Client: My target is a bacterial arsenate reductase: MAVNQEEGQRMVSDITSLRPKGRQPRGVVTLYHNPDCSTSRRALALIEASGEVPVVIEYLKTPPSSSRLKSLAREMGIPVRGLLRKKETVYAEHDLDDPKWSDDDLLGFVVQYPRLLERPIVETPNGARICRPAELVLDLLTYMNP

The starting design is an antibody Fv: VH: QVQLVQSGAEVKKPGESVKVSCKASGYRFSNNLNHWVRQAPGQGLEWMGWILPIFDKAQYNEKFKGRVTITADKSTSTAYMELSSLRSEDTAVYYCARINEDTSYWGQGTTVTVSS VL: DIQMTQSPSSLSASVGDRVTITCKASQNDDDDVAWYQQKPGKAPKLLISSDNILQSGVPSRFSGSGSGTDFTLTISSLQPEDFATYFCQQEDVFADTFGQGTKVEIK

Backbone model:
Amino acid sequence: MAVNQEEGQRMVSDITSLRPKGRQPRGVVTLYHNPDCSTSRRALALIEASGEVPVVIEYLKTPPSSSRLKSLAREMGIPVRGLLRKKETVYAEHDLDDPKWSDDDLLGFVVQYPRLLERPIVETPNGARICRPAELVLDLLTYMNP
Amino acid sequence: QVQLVQSGAEVKKPGESVKVSCKASGYRFSNNLNHWVRQAPGQGLEWMGWILPIFDKAQYNEKFKGRVTITADKSTSTAYMELSSLRSEDTAVYYCARINEDTSYWGQGTTVTVSS
Amino acid sequence: DIQMTQSPSSLSASVGDRVTITCKASQNDDDDVAWYQQKPGKAPKLLISSDNILQSGVPSRFSGSGSGTDFTLTISSLQPEDFATYFCQQEDVFADTFGQGTKVEIK
Repeated sequence: MAVNQEEGQRMVSDITSLRPKGRQPRGVVTLYHNPDCSTSRRALALIEASGEVPVVIEYLKTPPSSSRLKSLAREMGIPVRGLLRKKETVYAEHDLDDPKWSDDDLLGFVVQYPRLLERPIVETPNGARICRPAELVLDLLTYMNP
Repeated sequence: QVQLVQSGAEVKKPGESVKVSCKASGYRFSNNLNHWVRQAPGQGLEWMGWILPIFDKAQYNEKFKGRVTITADKSTSTAYMELSSLRSEDTAVYYCARINEDTSYWGQGTTVTVSS
Repeated sequence: DIQMTQSPSSLSASVGDRVTITCKASQNDDDDVAWYQQKPGKAPKLLISSDNILQSGVPSRFSGSGSGTDFTLTISSLQPEDFATYFCQQEDVFADTFGQGTKVEIK
């Protein structure tokens, strides 16, 4: 009896490793999150619906470094300006559309004014995206099989 | 082109159930929410729930108190909405839809009439 | 859940009039609103997403704005084809919330 219960508990643990292909282990999914943004909350809910437990970064409280943001833009295959929310007052106040601003300048603005960061951003071993609409996160959570 | 084609009109009696189908084409069905929205005559739009087919997960409007079940068959790209314990106030046009901030594609609607 | 309350419930206007429809969210949600047009017997048609982004094929006389809990749809010069019912909807809320609708009628 006792031996069977220990084996059953180990088998239950092994069963959790039988998740569908394309799913990543716990702690591999990172969400750059604004809890006041419904798109960001929807992305979180979709990640959780997939069975993943994401690392949640509330970037307004714990801003990413400029080097981290540059790495994210490169991983996404977008220009650094693509990380920025044009709706923000700061964006217009500093004329951030002007091509005179270098990537390093723009990253400096995002670090100084974290509200400038477009959200949500999701990073997994499958890549990184700005998930607007939130459903774009699903491509990052599943193995893209041709 | 995106299409959502729904099953035909239904006439039901109180206490019965109805199951409406919604066949999707022109997009990746499994990776997109399939929403259900109804509209009673002369009234506004009422969200019923959605299904995420890839994970077989659904979320429902609490107003329906467990009377609604939304399912999906990925192999046929078809979603289904079943409403049980029908009442006369469930008389409405029922829509399936693919809705997000970038897109809005709606089925043609399915009229469900509940009458004694 | 967030409730979206539209005003007015109906209005009468003439071709060429400026029409403003408002939508109020029951909670401050730092997120966006969509606007839909619906004609009798038809499914709703998305006009504006993300507060102020016009959908393809939507005339520039339609505009949206808003922040916090207060959102507006404006038709700068009403045309005969604009007589319809308009709905606001909070984007990306899992329990999607539509406003009650505003019927725009010919005066």

How does it sit?

Consultant: The structures and binding changes here are all computed, not measured. Numbering is sequential along each chain, and binder residues carry VH or VL.

The VL loops are acidic. VL Asp30, Asp31, Asp32, Asp51 and Asp92 form salt bridges across the target's Arg42, Lys87, Arg115, Arg119 and Arg132, and VL Asp31 also hydrogen-bonds to target Ser38 and Thr39. VH contributes more nonpolar contact: VH Leu52 and Phe55 cover target Leu138, with the ring reaching target Ala49 and Ser50. VH Arg28 pairs with target Asp139.

Client: What happens with leucine in place of VH Lys57?

Consultant: Predicted affinity increases, and this becomes the baseline, the design that later variants build on. In CDR-H2, the lysine rests against target Ala49, whereas leucine meets target Leu18, a natural nonpolar partner. The pose also shifts, bringing VH Asn31 against target Leu138 and VL Asp29 into a hydrogen bond with target Ser38, so the benefit may be partly indirect.

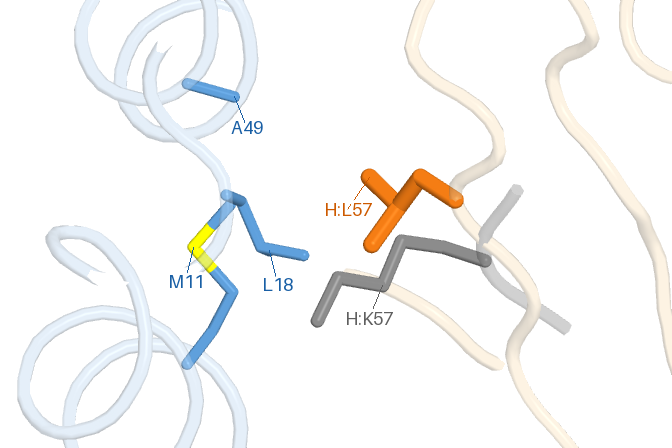
Leucine (orange) in place of VH Lys57 (gray), with target Met11, Leu18 and Ala49 in blue. Throughout, dashed lines are the polar contacts of just the one model drawn; the discussion ignores those that don't recur across predictions.

Client: And isoleucine in place of VL Glu91?

Consultant: Predicted binding is about the same, so the baseline stays. This CDR-L3 residue keeps its backbone hydrogen bond to target Ser38 as the pose shifts, but trades a salt bridge with target Arg42 for packing against Ser38 and Thr39. The effects may roughly cancel.

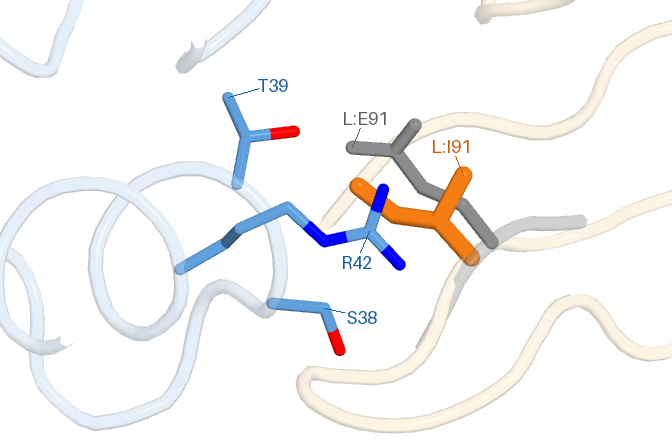
Isoleucine in place of VL Glu91, with target Ser38, Thr39 and Arg42.

Client: What about aspartate in place of VH Asn31?

Consultant: That is a predicted loss. The CDR-H1 asparagine lies against target Leu138 and hydrogen-bonds to target Asp139. Aspartate has a similar shape but lacks the amide donor and puts a negative charge beside Asp139. Repulsion is a plausible cause, and the pose shifts too. Asparagine stays.

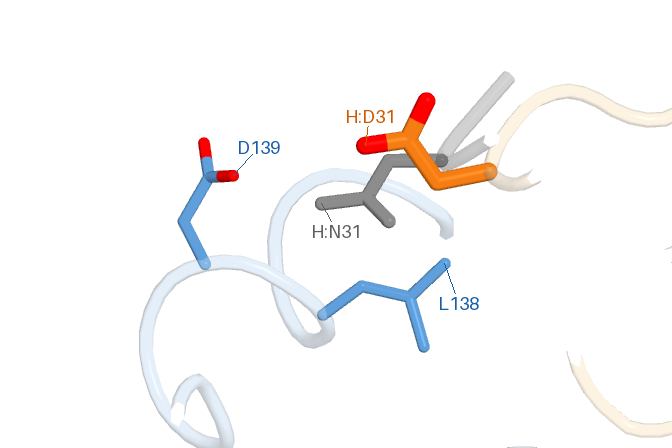
Aspartate in place of VH Asn31, with target Leu138 and Asp139.

Client: How does asparagine in place of VL Asp96 fare?

Consultant: The variant is less likely to bind, by the model, and is dropped. In the baseline, this CDR-L3 aspartate forms a salt bridge with target Arg42. The neutral amide finds no lasting partner and the pose moves, suggesting that the charge matters here.

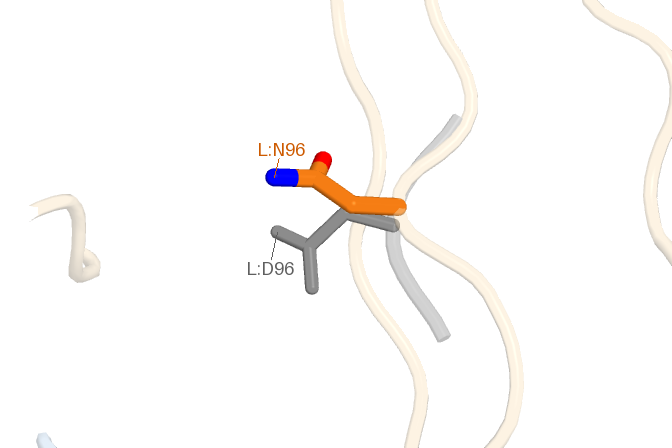
Asparagine in place of VL Asp96, with the old binder overlaid on the new pose and no target residue near enough to draw.

Client: And valine in place of VL Ala95?

Consultant: Predicted affinity is essentially unchanged, and the baseline keeps alanine. Either residue in this CDR-L3 position only grazes target Arg42, so the extra bulk seems to have little to engage.

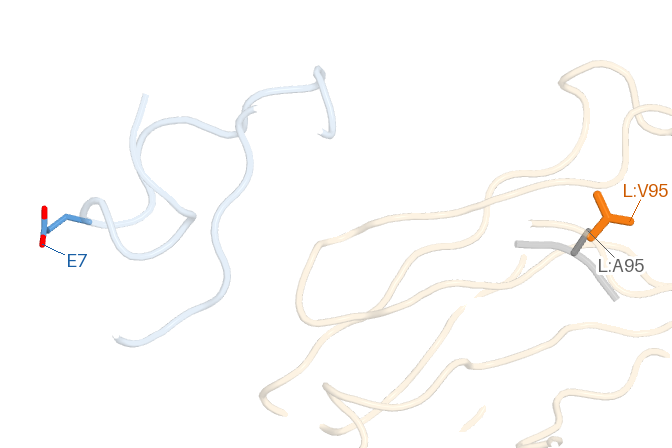
Valine in place of VL Ala95, with target Glu7.

Client: What does valine in place of VH Asp102 do?

Consultant: It gives a predicted gain and joins the baseline. By this stage the CDR-H3 aspartate only brushes target Arg132 and Pro133, while valine settles against Pro133. A small hydrophobic side chain probably suits the proline ring better than a carboxylate with no firm partner on the target.

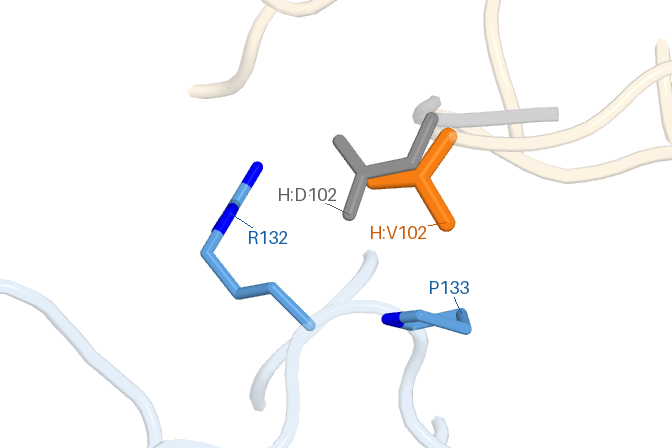
Valine in place of VH Asp102, with target Arg132 and Pro133.

Client: What about tyrosine in place of VH Phe55, together with glutamate in place of VL Asp31?

Consultant: Predicted affinity decreases sharply, and neither is kept. In CDR-H2, tyrosine retains the ring's contacts with target Ala49, Ser50 and Leu138 but loses Met144. In CDR-L1, glutamate still bonds to target Ser38, Thr39 and Arg132. However, the pose shifts: VL Asp30 loses its backbone pairing with target Asp36 and approaches the like-charged target Glu88, and VL Asp32 loses a salt bridge to target Arg85. The longer acid may displace the loop, but this variant cannot separate that from the added hydroxyl.

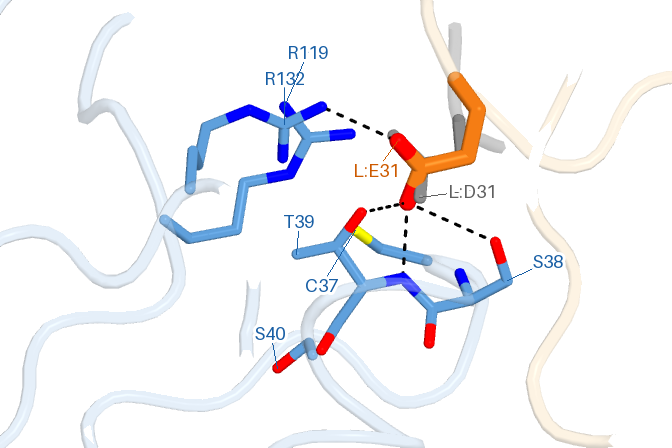
Glutamate in place of VL Asp31, with target residues including Ser38, Thr39 and Arg132.

Client: And proline in place of VH Trp50, with leucine in place of VH Glu101?

Consultant: The pair is computed to be favorable, and both enter the baseline. Their own contacts don't explain it. The CDR-H2 tryptophan only skims target Arg42, and proline has no stable contact. In CDR-H3, leucine gives up glutamate's salt bridge with target Arg132 and hardly reaches target Ser38 and Thr39.

The shifted pose may be responsible. VH Leu33 now lies against target Arg42, the VL Ser50 backbone bonds to target Lys87, and VL Asp31 takes over the salt bridge to target Arg119 from VL Asp30. Neither replacement can be credited alone.

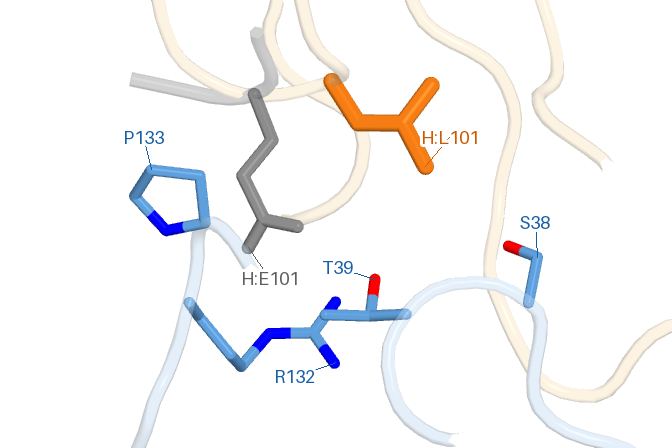
Leucine in place of VH Glu101, with target Ser38, Thr39, Arg132 and Pro133.

Client: How about phenylalanine in place of VL Asp92?

Consultant: It is computed to be neutral, so aspartate stays. In the current pose, this CDR-L3 aspartate forms a salt bridge with target Arg41. Phenylalanine leans on the same arginine, apparently an even exchange, although VL Gln90 loses its hydrogen bond to target Ser38.

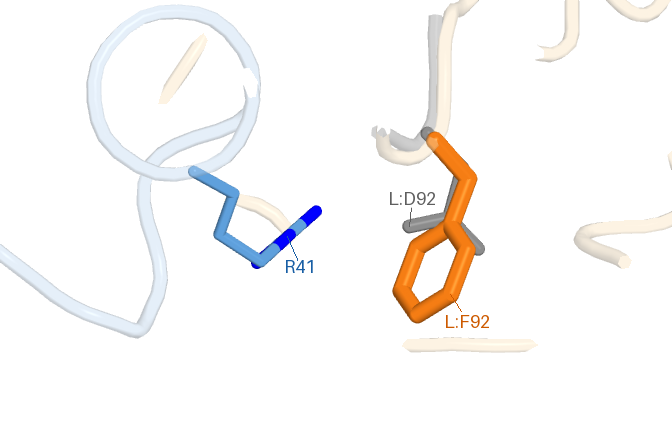
Phenylalanine in place of VL Asp92, with target Arg41.

Client: What happens with glycine in place of VL Asp30?

Consultant: Predicted affinity decreases, and the baseline stands. Glycine preserves this CDR-L1 position's backbone hydrogen bonds to target Asp36 and Arg119, but loses the hydrogen bond to target Asn34 and the packing against target Asp36 and Cys37. Those contacts seem to outweigh having two acids close together. Glycine may also loosen the loop.

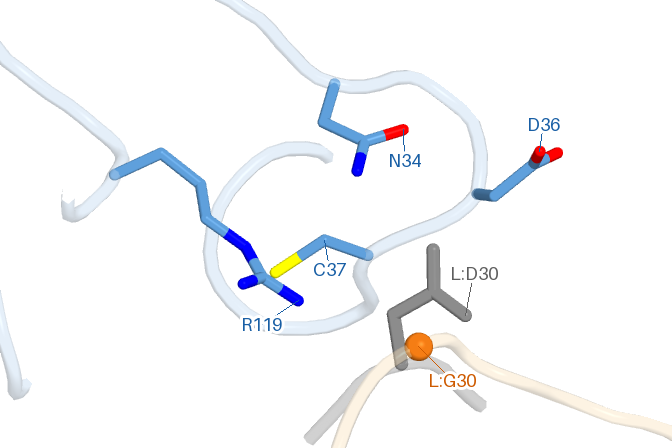
Glycine in place of VL Asp30, with target Asn34, Asp36, Cys37 and Arg119.

Client: And leucine in place of both VH Phe55 and VL Phe94?

Consultant: That is a large predicted loss, so both rings stay. In the baseline, VH Phe55 spans target Pro20, Ala49, Ser50, Leu138 and Met144. VL Phe94, in CDR-L3, covers target Ala45 and Leu46 and bonds through its backbone to target Arg42. The variant cannot be placed reliably, so its contacts are unknown. Leucine may be too small for these surfaces, but either replacement, or both, could be responsible.

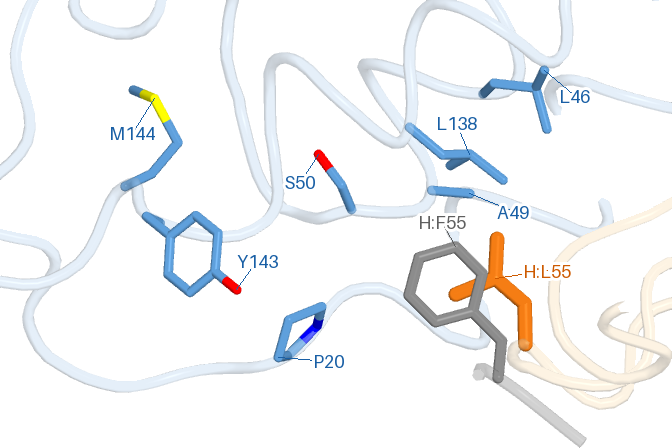
Leucine in place of VH Phe55, with target residues including Pro20, Ala49, Ser50, Leu138 and Met144.

Client: What about tryptophan in place of VL Ser50, with threonine in place of VL Gln90?

Consultant: Together they are computed to be unfavorable, and neither carries forward. In CDR-L2, tryptophan lies against target Arg132, but serine's backbone hydrogen bond to target Lys87 is gone. In CDR-L3, the shorter threonine scarcely reaches target Ser38, to which glutamine hydrogen-bonds. Either missing bond could contribute.

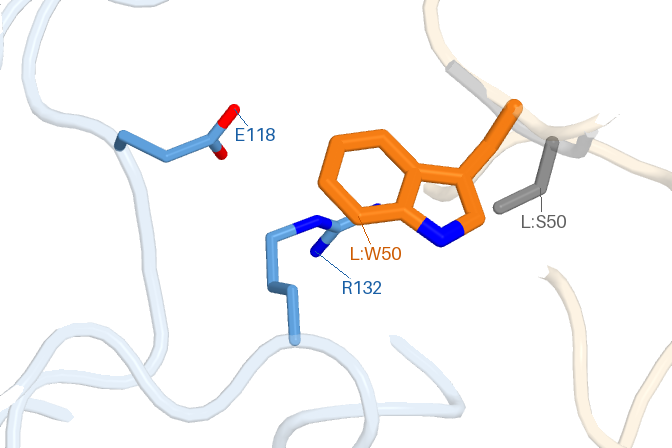
Tryptophan in place of VL Ser50, with target Glu118 and Arg132.

Client: How does threonine in place of VL Asp31 fare?

Consultant: By the model, this variant is less likely to bind, so aspartate remains. Threonine still hydrogen-bonds to target Ser38, but loses aspartate's bonds to target Thr39 and its salt bridges with target Arg119 and Arg132. A neutral hydroxyl probably cannot stand in for a carboxylate beside those arginines.

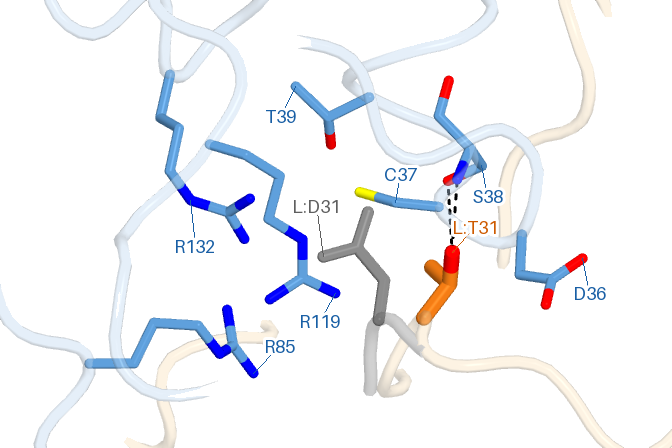
Threonine in place of VL Asp31, with target residues including Ser38, Thr39, Arg119 and Arg132.

Client: And isoleucine in place of VL Glu91, on the current baseline?

Consultant: Here predicted affinity increases, and the replacement is kept. Isoleucine preserves glutamate's packing against target Ser38 and Arg42, without the salt bridge. Nearby, VL Asp31 gains contact with target Cys37 and loses its bridge to target Arg119.

The same replacement is neutral on the earlier baseline, where isoleucine meets target Thr39 rather than Arg42. The intervening change of pose may give it a better seat, while VL Asp96 still balances that arginine's charge.

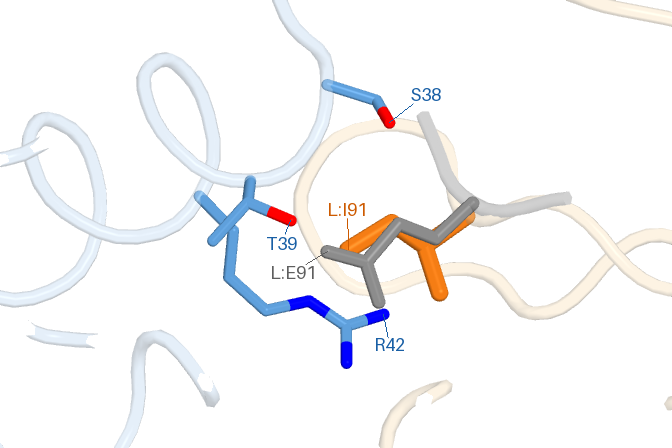
Isoleucine in place of VL Glu91, with target Ser38, Thr39 and Arg42.

Client: Which design comes out best overall?

Consultant: This one: VH: QVQLVQSGAEVKKPGESVKVSCKASGYRFSNNLNHWVRQAPGQGLEWMGPILPIFDLAQYNEKFKGRVTITADKSTSTAYMELSSLRSEDTAVYYCARINLVTSYWGQGTTVTVSS VL: DIQMTQSPSSLSASVGDRVTITCKASQNDDDDVAWYQQKPGKAPKLLISSDNILQSGVPSRFSGSGSGTDFTLTISSLQPEDFATYFCQQIDVFADTFGQGTKVEIK

It carries VH Pro50, Leu57, Leu101 and Val102, plus VL Ile91. By the model, it is far more likely to bind than the starting design, and its interface is predicted with confidence.

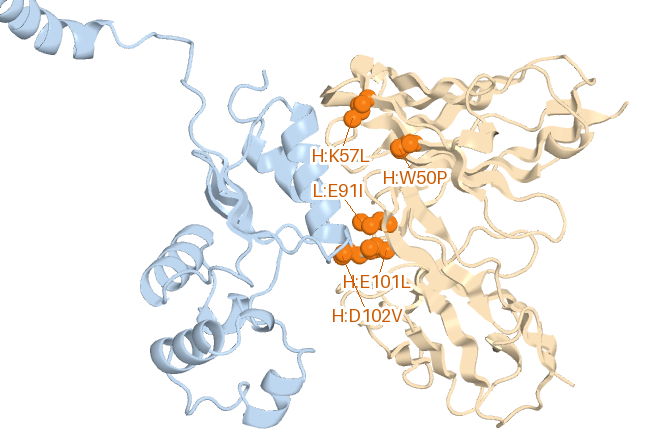
The whole final complex, with the target pale blue, the binder pale orange and side chains that differ from the start as orange spheres.

Client: So what does this target want from a binder?

Consultant: The predictions favor well-placed acids on its polar, basic surface: VL Asp31 at target Ser38, Thr39 and Arg132, VL Asp30 at target Asn34 and Arg115, and VL Asp96 at target Arg42. Beside target Asp139, they prefer a neutral donor, VH Asn31, to an acid.

They also favor keeping the aromatic VH Phe55 over target Ala49 and Leu138, and VL Phe94 over target Ala45 and Leu46, though that evidence comes from paired replacements. Branched nonpolar side chains suit VH 102 against target Pro133 and, in the final setting, VL 91 against target Ser38 and Arg42. Leucine is favored at VH 57, although it is not among the final contacts.

The predictions argue against stripping the anchoring acids, shrinking both aromatic side chains at once, or assuming that every salt bridge is essential, since some can be traded for packing.